# Fitting an antibody to an XRE family regulator

The surface this antibody covers centers on one helix of the target, where small alanines and a serine sit among valines and a leucine. A short loop follows that helix, and charged and polar side chains lie around the edges. The target is a DNA-binding XRE family transcriptional regulator from an unclassified Frondihabitans, possibly just one domain of it.

Target sequence: MTATNEPNLDALRGATVSLRVARGLSVDDLHTRSGIARSMLFRIENGSATGSLVTWFRIAQALEVPLSDLVQHLESPR

Starting antibody Fv: VH: EVQLVQSGAEVKKPGESLKISCKGSGYISDWELIGWVRQMPGKGLEWMGIILPPLSATRYSPSFQGQVTISADKSISTAYLQWSSLKASDTAMYYCARAEFRDDLLLFIIWGQGTMVTVSS VL: DIQMTQSPSTLSASVGDRVTITCRASQSVGDLLAWYQQRPGKAPKLLIYKVGILDSGVPSRFSGSGSGTEFTLTISSLQPDDFATYYCQHYYGKNPVITFGQGTKVEIK

Modelled complex:
Amino acid sequence: MTATNEPNLDALRGATVSLRVARGLSVDDLHTRSGIARSMLFRIENGSATGSLVTWFRIAQALEVPLSDLVQHLESPR
Amino acid sequence: EVQLVQSGAEVKKPGESLKISCKGSGYISDWELIGWVRQMPGKGLEWMGIILPPLSATRYSPSFQGQVTISADKSISTAYLQWSSLKASDTAMYYCARAEFRDDLLLFIIWGQGTMVTVSS
Amino acid sequence: DIQMTQSPSTLSASVGDRVTITCRASQSVGDLLAWYQQRPGKAPKLLIYKVGILDSGVPSRFSGSGSGTEFTLTISSLQPDDFATYYCQHYYGKNPVITFGQGTKVEIK
Repeated sequence: MTATNEPNLDALRGATVSLRVARGLSVDDLHTRSGIARSMLFRIENGSATGSLVTWFRIAQALEVPLSDLVQHLESPR
Repeated sequence: EVQLVQSGAEVKKPGESLKISCKGSGYISDWELIGWVRQMPGKGLEWMGIILPPLSATRYSPSFQGQVTISADKSISTAYLQWSSLKASDTAMYYCARAEFRDDLLLFIIWGQGTMVTVSS
Repeated sequence: DIQMTQSPSTLSASVGDRVTITCRASQSVGDLLAWYQQRPGKAPKLLIYKVGILDSGVPSRFSGSGSGTEFTLTISSLQPDDFATYYCQHYYGKNPVITFGQGTKVEIK
């Protein structure tokens, strides 16, 4: 195995926050739609929690996009 | 690294339609917000709305909801601001700006040069 | 809806002067406040965000302070390039509306 790049969690979080903002949703709105605790959503957005695959699936559903639209950003350069 | 270049000045009559543009290098292919800001002559800055171009997801300021249309064409890295029927009160400078969410603030970090729109009989 | 009110609306100053501009929010905004500079005929430029964090390339003569409802932008020694209009800006996830102050014009005395 050759060396691999680290996943770009900042790009994933950035895209997620940008989409939430563009849709006019607060973190509380996202909590209501997703069922994810507000504290967990805050920690995901600020980088203090990574989030499980199930968590990201629920976030994607709450934002009305396929999970693939969000997780593609893990492979962004930088 | 990113520049935003806006379309040229416009002189229009009340009732006419108008679509002004904001073209940038690479920003349409990225998941970054583009905002529009109005500045009436001699007045301050007013946020009009934002768009996330890949999904055409838009959010308008309450003051501008229903007054303008914000759109994007990512194939040519361009965002648009559009009126279906201009009024004299639409006379203003219009800026586009790349927005970034940083430390819980939405910040306008890169600005276009502005497009002056003059609406008069 | 949060309103941002700046004072003074206009001030006259000379090169080398210490200048202080105030921004007052109608409700507490915590530390979620930014400042922009707009030189005559130019687009605005980000100066300061989160009350006191200078954007890249902003000279150290610029500083910001405050919290809650009262904020100040200070220019410690005014330079020729600093004659401009300054705007405070608020955005907060709880209220997803971007709001600018009305501006403070710094003119040459």

All structures and binding effects described here come from prediction, and none from measurement. Binder residues carry H: for the heavy chain or L: for the light chain, and are numbered sequentially along each. Unprefixed residues belong to the target. Each step starts from the best design so far and is compared with it.

## The heavy chain along the central helix

The first step makes two substitutions in CDR-H1, H:Trp31Asn and H:Leu33Thr. The tryptophan lies against Ala15, Leu19, Asp69 and His73, while the leucine covers Ser18, Val21 and Ala22. In this model, the pair appears to leave the binder far worse at binding the target. No reliable pose emerges. Both replacements are smaller and more polar, so lost hydrophobic contact is a likely cause.

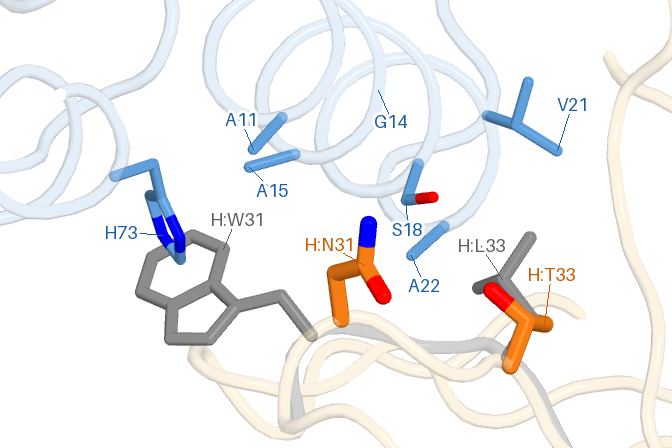
H:Trp31Asn and H:Leu33Thr overlaid on the earlier pose near Ala15, Ser18, Val21 and His73, with old side chains gray, new ones orange and target residues blue. These views use one predicted model apiece and draw its polar contacts as dashes; the description keeps to bonds found in a majority of the models.

Step 2 tries H:Trp31Phe at the same tryptophan, with H:Ile50Leu at a CDR-H2 residue touching Val21. It would seem that these leave affinity lower. The phenylalanine contacts Ala11, Gly14 and Ala15 and makes a backbone hydrogen bond to Ser18, while the leucine shifts to Ala22. The smaller ring may be unable to span the gap from Leu19 to His73, though either substitution could be responsible.

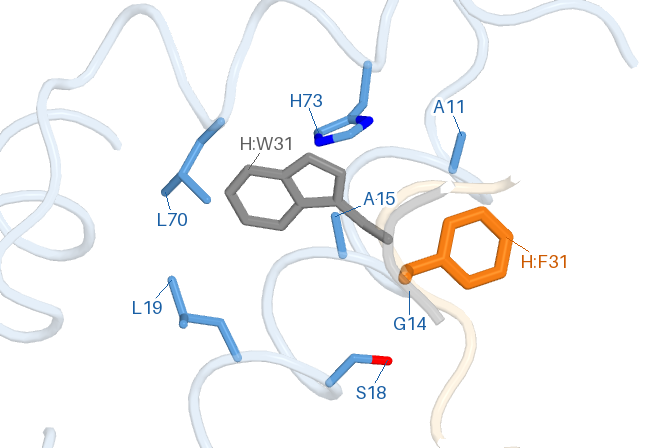
H:Trp31Phe beside Ala11, Gly14, Ala15, Ser18, Leu19 and His73.

Step 3 combines H:Ala57Gly in CDR-H2 with H:Leu106Phe in CDR-H3. The alanine grazes Leu19, Ala22 and Arg23, and the leucine only brushes Val21. Predicted affinity for this variant goes down sharply. Its placement is too uncertain to read contacts from, but glycine might loosen its loop, or phenylalanine might crowd its neighbors.

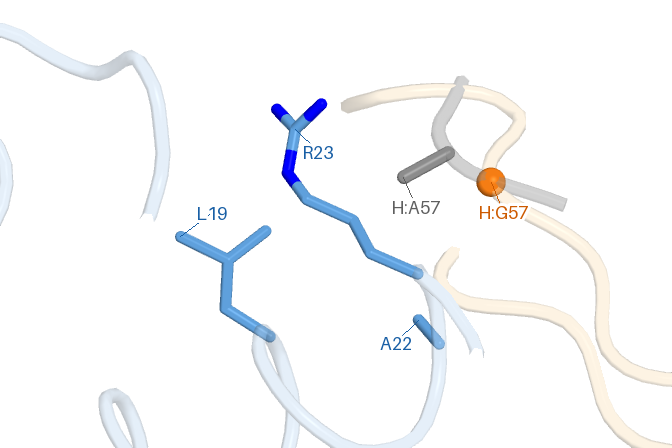
H:Ala57Gly near Leu19, Ala22 and Arg23.

Step 4 is H:Arg59Tyr alone, changing a residue that rests against Ala22 and Gly24 at the helix's end. The modelled binder appears much worse at binding the target, with no dependable pose. A flexible, positive arginine probably suits the exposed carbonyls at a helix end better than a rigid ring does.

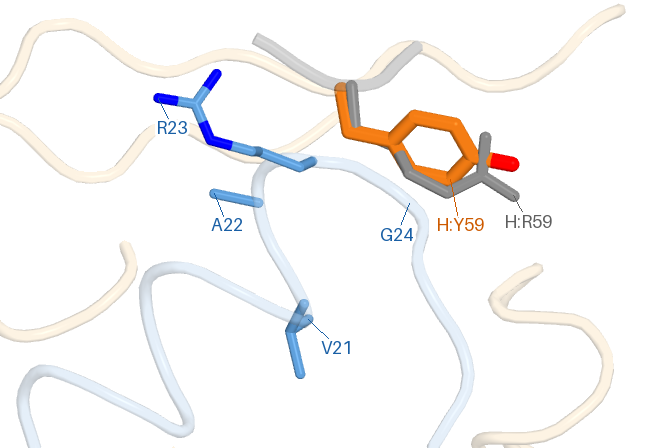
H:Arg59Tyr near Val21, Ala22, Arg23 and Gly24.

## CDR-H2, CDR-H3 and the polar rim

Step 5 pairs H:Ala57Leu, at the alanine grazing the helix, with H:Phe101Asn, at a CDR-H3 ring covering Val17 and Val21. It would seem that the pair leaves affinity higher, and it becomes the best design so far. The leucine settles against Ala22 and Arg23, and the asparagine retains Val17. Nearby, H:Leu52 gains Ala22, H:Arg59 hydrogen bonds to the Val21 backbone, and H:Leu55 loosens from Leu19. Fuller coverage of the helix end may help, although neither substitution is tested alone.

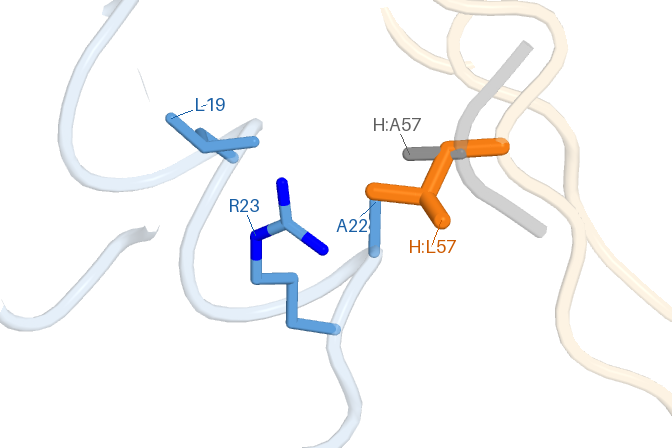
H:Ala57Leu beside Leu19, Ala22 and Arg23.

Step 6 changes CDR-H3 with H:Asp104Asn and H:Leu105Met. The aspartate sits at the fringe of Glu45, and the leucine has no consistent target contact. Predicted affinity goes up, and both are carried forward. H:Asn104 nestles against Phe42 and Asn46, hydrogen bonding to the former's backbone and to the latter. H:Asn101 gains a bond to the Glu45 backbone, H:Arg59 loses its bond to Val21, and the methionine stays off the target. An amide can donate hydrogen bonds and avoids repelling Glu45, which plausibly helps.

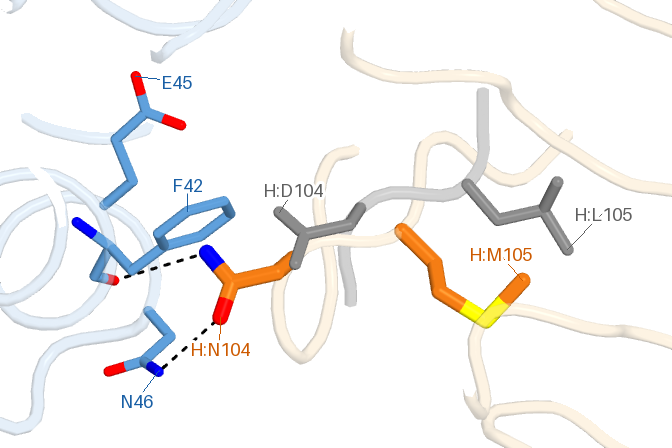
H:Asp104Asn and H:Leu105Met with Phe42, Glu45 and Asn46.

Step 7 brings H:Ser29Asp and H:Leu52Asn. The CDR-H1 serine skims His73, while the leucine lies across Ser18, Leu19 and Ala22. In this model, the pair appears to leave the binder far worse at binding. The aspartate makes no lasting contact, and the asparagine exchanges broad packing for hydrogen bonding to Ser18. H:Trp31 slips from Leu19 and His73 toward Gly14, suggesting that the hydrophobic cluster has come apart.

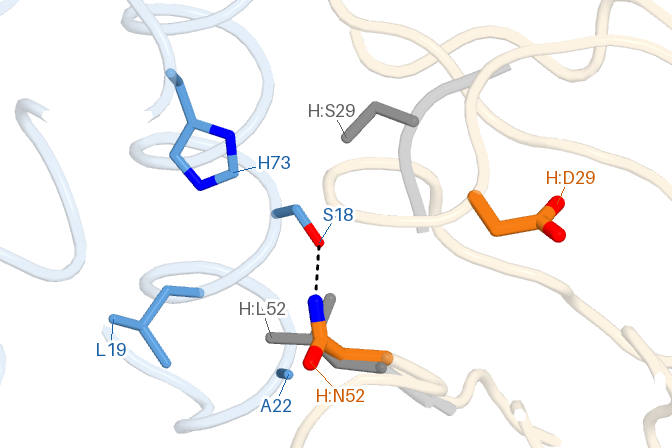
H:Leu52Asn and H:Ser29Asp with Ser18, Leu19, Ala22 and His73.

Step 8 tests H:Tyr27Ile, at a CDR-H1 ring touching Pro77, with H:Asn104Arg, at the amide bonded to Phe42 and Asn46. It would seem that these leave affinity much lower. Neither new residue holds a target contact, and H:Asn101 loses its bond to Glu45. Arginine may be too long for the asparagine's niche, and losing Pro77 could add to the cost.

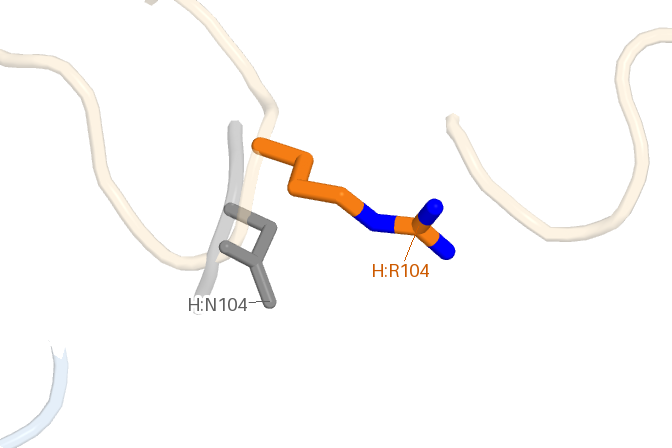
H:Asn104Arg with the old binder overlaid on the new pose, and no target residue close enough to draw.

Step 9 revisits the tyrosine on Pro77 with H:Tyr27Phe, and the leucine over Ser18, Leu19 and Ala22 with H:Leu52Arg. Predicted affinity falls steeply, and the complex cannot be placed with confidence. The tyrosine loses only a hydroxyl, so a long, charged side chain on a largely nonpolar patch is the likelier culprit.

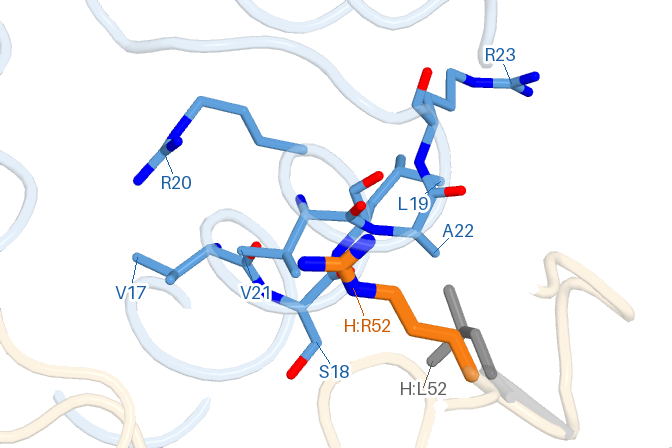
H:Leu52Arg overlaid on the earlier pose beside Ser18, Leu19 and Ala22.

Step 10 is H:Leu55Ile, at a CDR-H2 residue now lightly touching Leu19, Arg23 and Val65. The modelled binder appears far worse at binding the target. Isoleucine still grazes Leu19 and Arg23, and H:Arg59 regains its bond to Val21, so contacts do not explain the size of the drop. Branching close to the backbone may strain the loop.

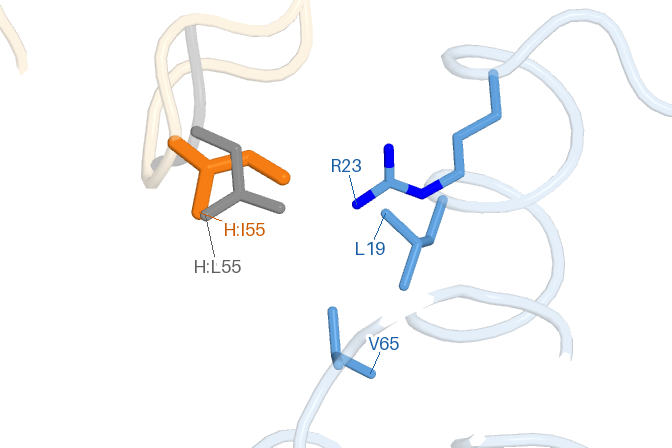
H:Leu55Ile near Leu19, Arg23 and Val65.

Step 11 makes H:Ser29Ala and H:Asp103Gln, at residues that just reach His73 and Asn46, respectively. It would seem that affinity stays about where it was, and neither is kept. The alanine has no stable contact and the glutamine remains at the edge of Asn46, as might be expected of peripheral positions.

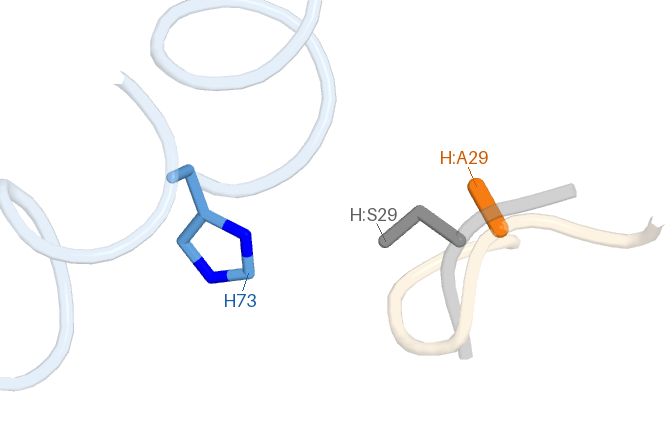
H:Ser29Ala near His73.

Step 12 combines H:Ile50Thr, at the isoleucine on Val21, with H:Leu57Trp, at the leucine on Ala22 and Arg23. Predicted affinity goes far down, and no trustworthy pose is found. Threonine offers less nonpolar surface and tryptophan may be too bulky, but their effects cannot be separated.

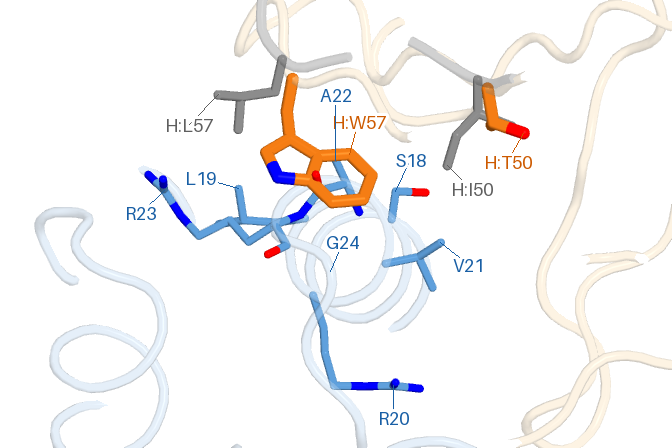
H:Leu57Trp and H:Ile50Thr overlaid on the earlier pose near Val21, Ala22 and Arg23.

## CDR-L3 and the loop after the helix

Step 13 joins H:Glu32Ser in CDR-H1 with L:Gly93Asp in CDR-L3. The glutamate has only glancing contact with Ser18, as does the glycine with Ser26. In this model, the pair appears to leave the binder better at binding, and both are kept. The serine still skims Ser18, the aspartate brushes Ser26, Val27 and Phe42, and L:Tyr91 lets go of Val21. These faint contacts offer no clear explanation.

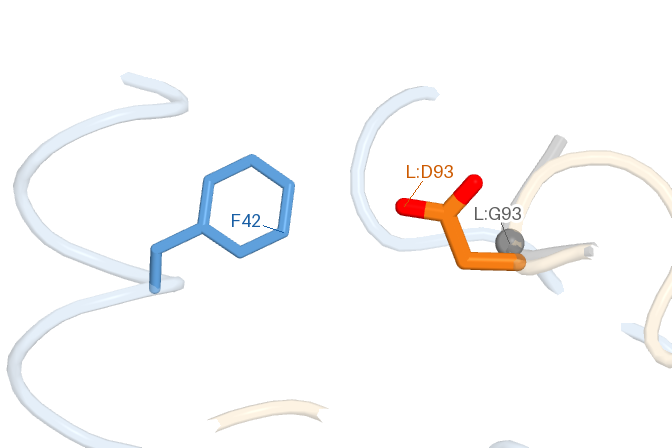
L:Gly93Asp near Phe42.

Step 14 tries H:Leu57Ser, at the leucine on Ala22 and Arg23, with L:Pro96Phe, at a proline against Leu25. It would seem that these leave affinity much lower. Serine hydrogen bonds to the Ala22 backbone, and phenylalanine spreads over Gly24, Leu25 and Ser26. L:Asp93 engages Arg20, Ser26 and Val27, while H:Trp31 loses Asp69. The new contacts may fail to repay the loss of leucine's packing or proline's rigidity.

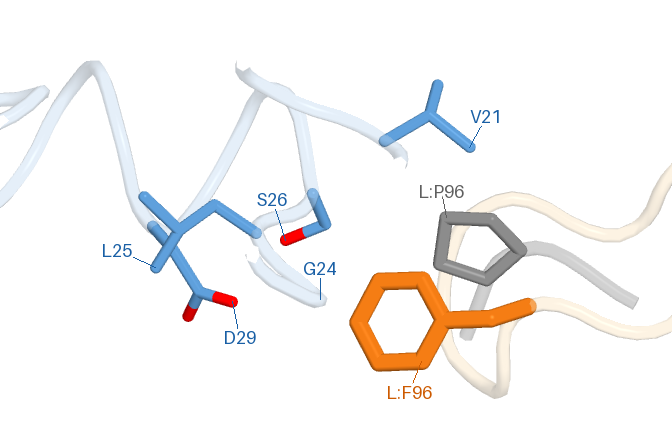
L:Pro96Phe beside Gly24, Leu25 and Ser26.

## Across the helix and its flanks

Step 15 is the reversion H:Asn104Asp, at the amide bonded to Phe42 and Asn46. Predicted affinity goes down. Aspartate only grazes Asn46, and L:Pro96 loses Leu25. Because the two side chains are nearly the same shape, this isolated change points to the value of a neutral hydrogen bond donor near Glu45.

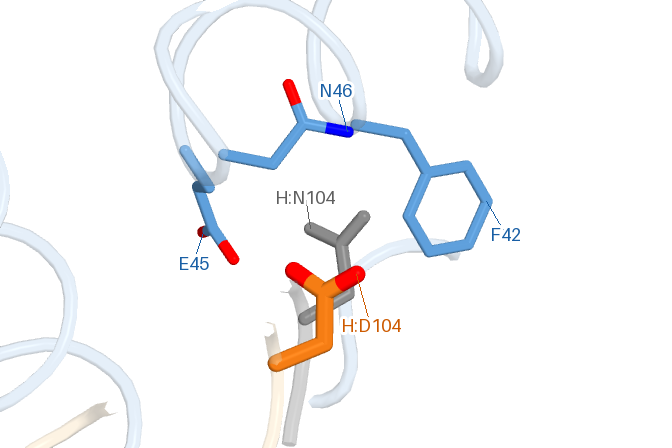
H:Asn104Asp with Phe42, Glu45 and Asn46.

Step 16 is H:Leu33Ser, at the leucine covering Ser18, Val21 and Ala22. The modelled binder appears far worse at binding the target. Serine just reaches Ser18, though L:Pro96 picks up Ser26. As with the threonine in step 1, a small polar residue probably leaves this nonpolar stretch uncovered.

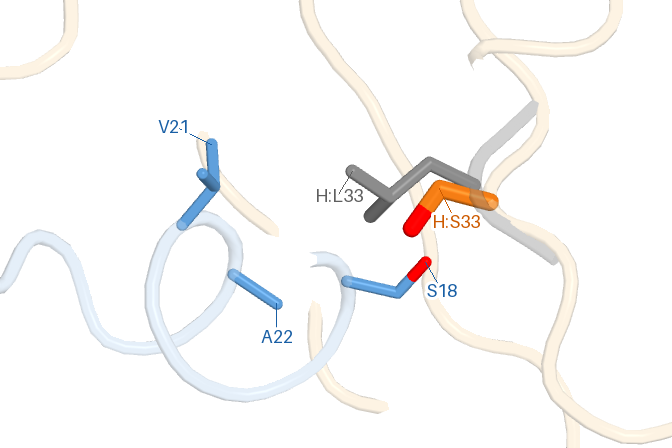
H:Leu33Ser near Ser18, Val21 and Ala22.

Step 17 is H:Leu55Lys, at the leucine loosely touching Leu19, Arg23 and Val65. It would seem that this leaves affinity higher, and it is carried forward. Lysine forms a salt bridge with Asp69. H:Trp31 hydrogen bonds to His73, H:Arg59 bonds to the Val21 backbone, and L:Asp93 pairs with Arg20, while L:Pro96 loses Leu25. Unlike leucine or isoleucine, lysine has the reach and charge to use Asp69, which likely explains the gain.

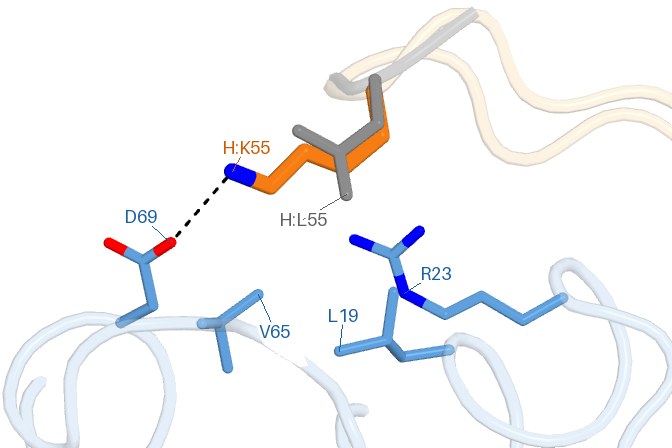
H:Leu55Lys with Leu19, Arg23, Val65 and Asp69.

Step 18 pairs H:Asn104Gly with L:Lys94Ser. The asparagine bonds to Phe42 and Asn46, while the CDR-L3 lysine hydrogen bonds to the Gly24 backbone and forms a salt bridge with Asp29. Predicted affinity goes down, so neither is kept. Glycine only skirts Glu45 and Asn46, and serine skirts Ser26. H:Leu106 gains Val21 and L:Tyr91 bonds to Arg20, but apparently too little to replace the lost polar contacts.

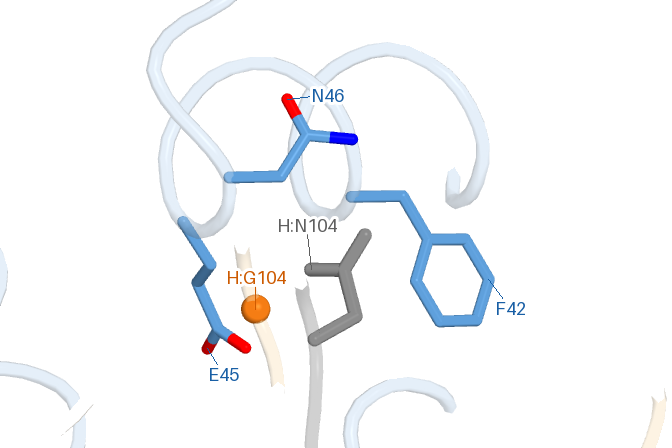
H:Asn104Gly near Phe42, Glu45 and Asn46.

## What this target wants

The best design overall comes from step 17. It carries H:Glu32Ser, H:Leu55Lys, H:Ala57Leu, H:Phe101Asn, H:Asp104Asn, H:Leu105Met and L:Gly93Asp, and is predicted to bind far better than the start, with a confidently modelled interface.

Final Fv: VH: EVQLVQSGAEVKKPGESLKISCKGSGYISDWSLIGWVRQMPGKGLEWMGIILPPKSLTRYSPSFQGQVTISADKSISTAYLQWSSLKASDTAMYYCARAENRDNMLLFIIWGQGTMVTVSS VL: DIQMTQSPSTLSASVGDRVTITCRASQSVGDLLAWYQQRPGKAPKLLIYKVGILDSGVPSRFSGSGSGTEFTLTISSLQPDDFATYYCQHYYDKNPVITFGQGTKVEIK

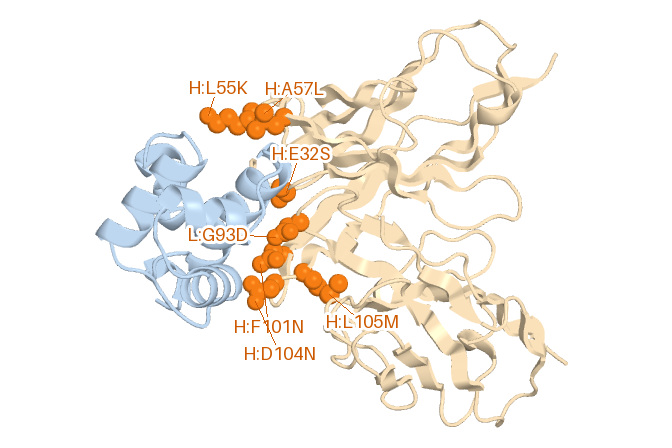
The final complex, with the target pale blue, the binder pale orange and side chains that differ from the start as orange spheres.

The predictions favor a hydrophobic center over the helix: H:Trp31 spanning Ala15, Leu19 and His73, and leucines at H:33, H:52 and H:57 covering the stretch from Ser18 to Arg23. The support is firmest for H:Leu33, since the others were changed only in pairs.

Around that center, they favor matched polar groups. H:Arg59 meets the helix end, H:Lys55 reaches Asp69, and the neutral amide of H:Asn104 bonds to Phe42 and Asn46, each backed by a single substitution. H:Asn101 at the Glu45 backbone, L:Asp93 at Arg20 and L:Lys94 at Asp29 complete the modelled rim.

They argue against small polar or charged residues in the hydrophobic center, tyrosine at H:59, isoleucine at H:55, and a charge or glycine at H:104. An added hydrogen bond is not expected to make up for lost packing on the helix.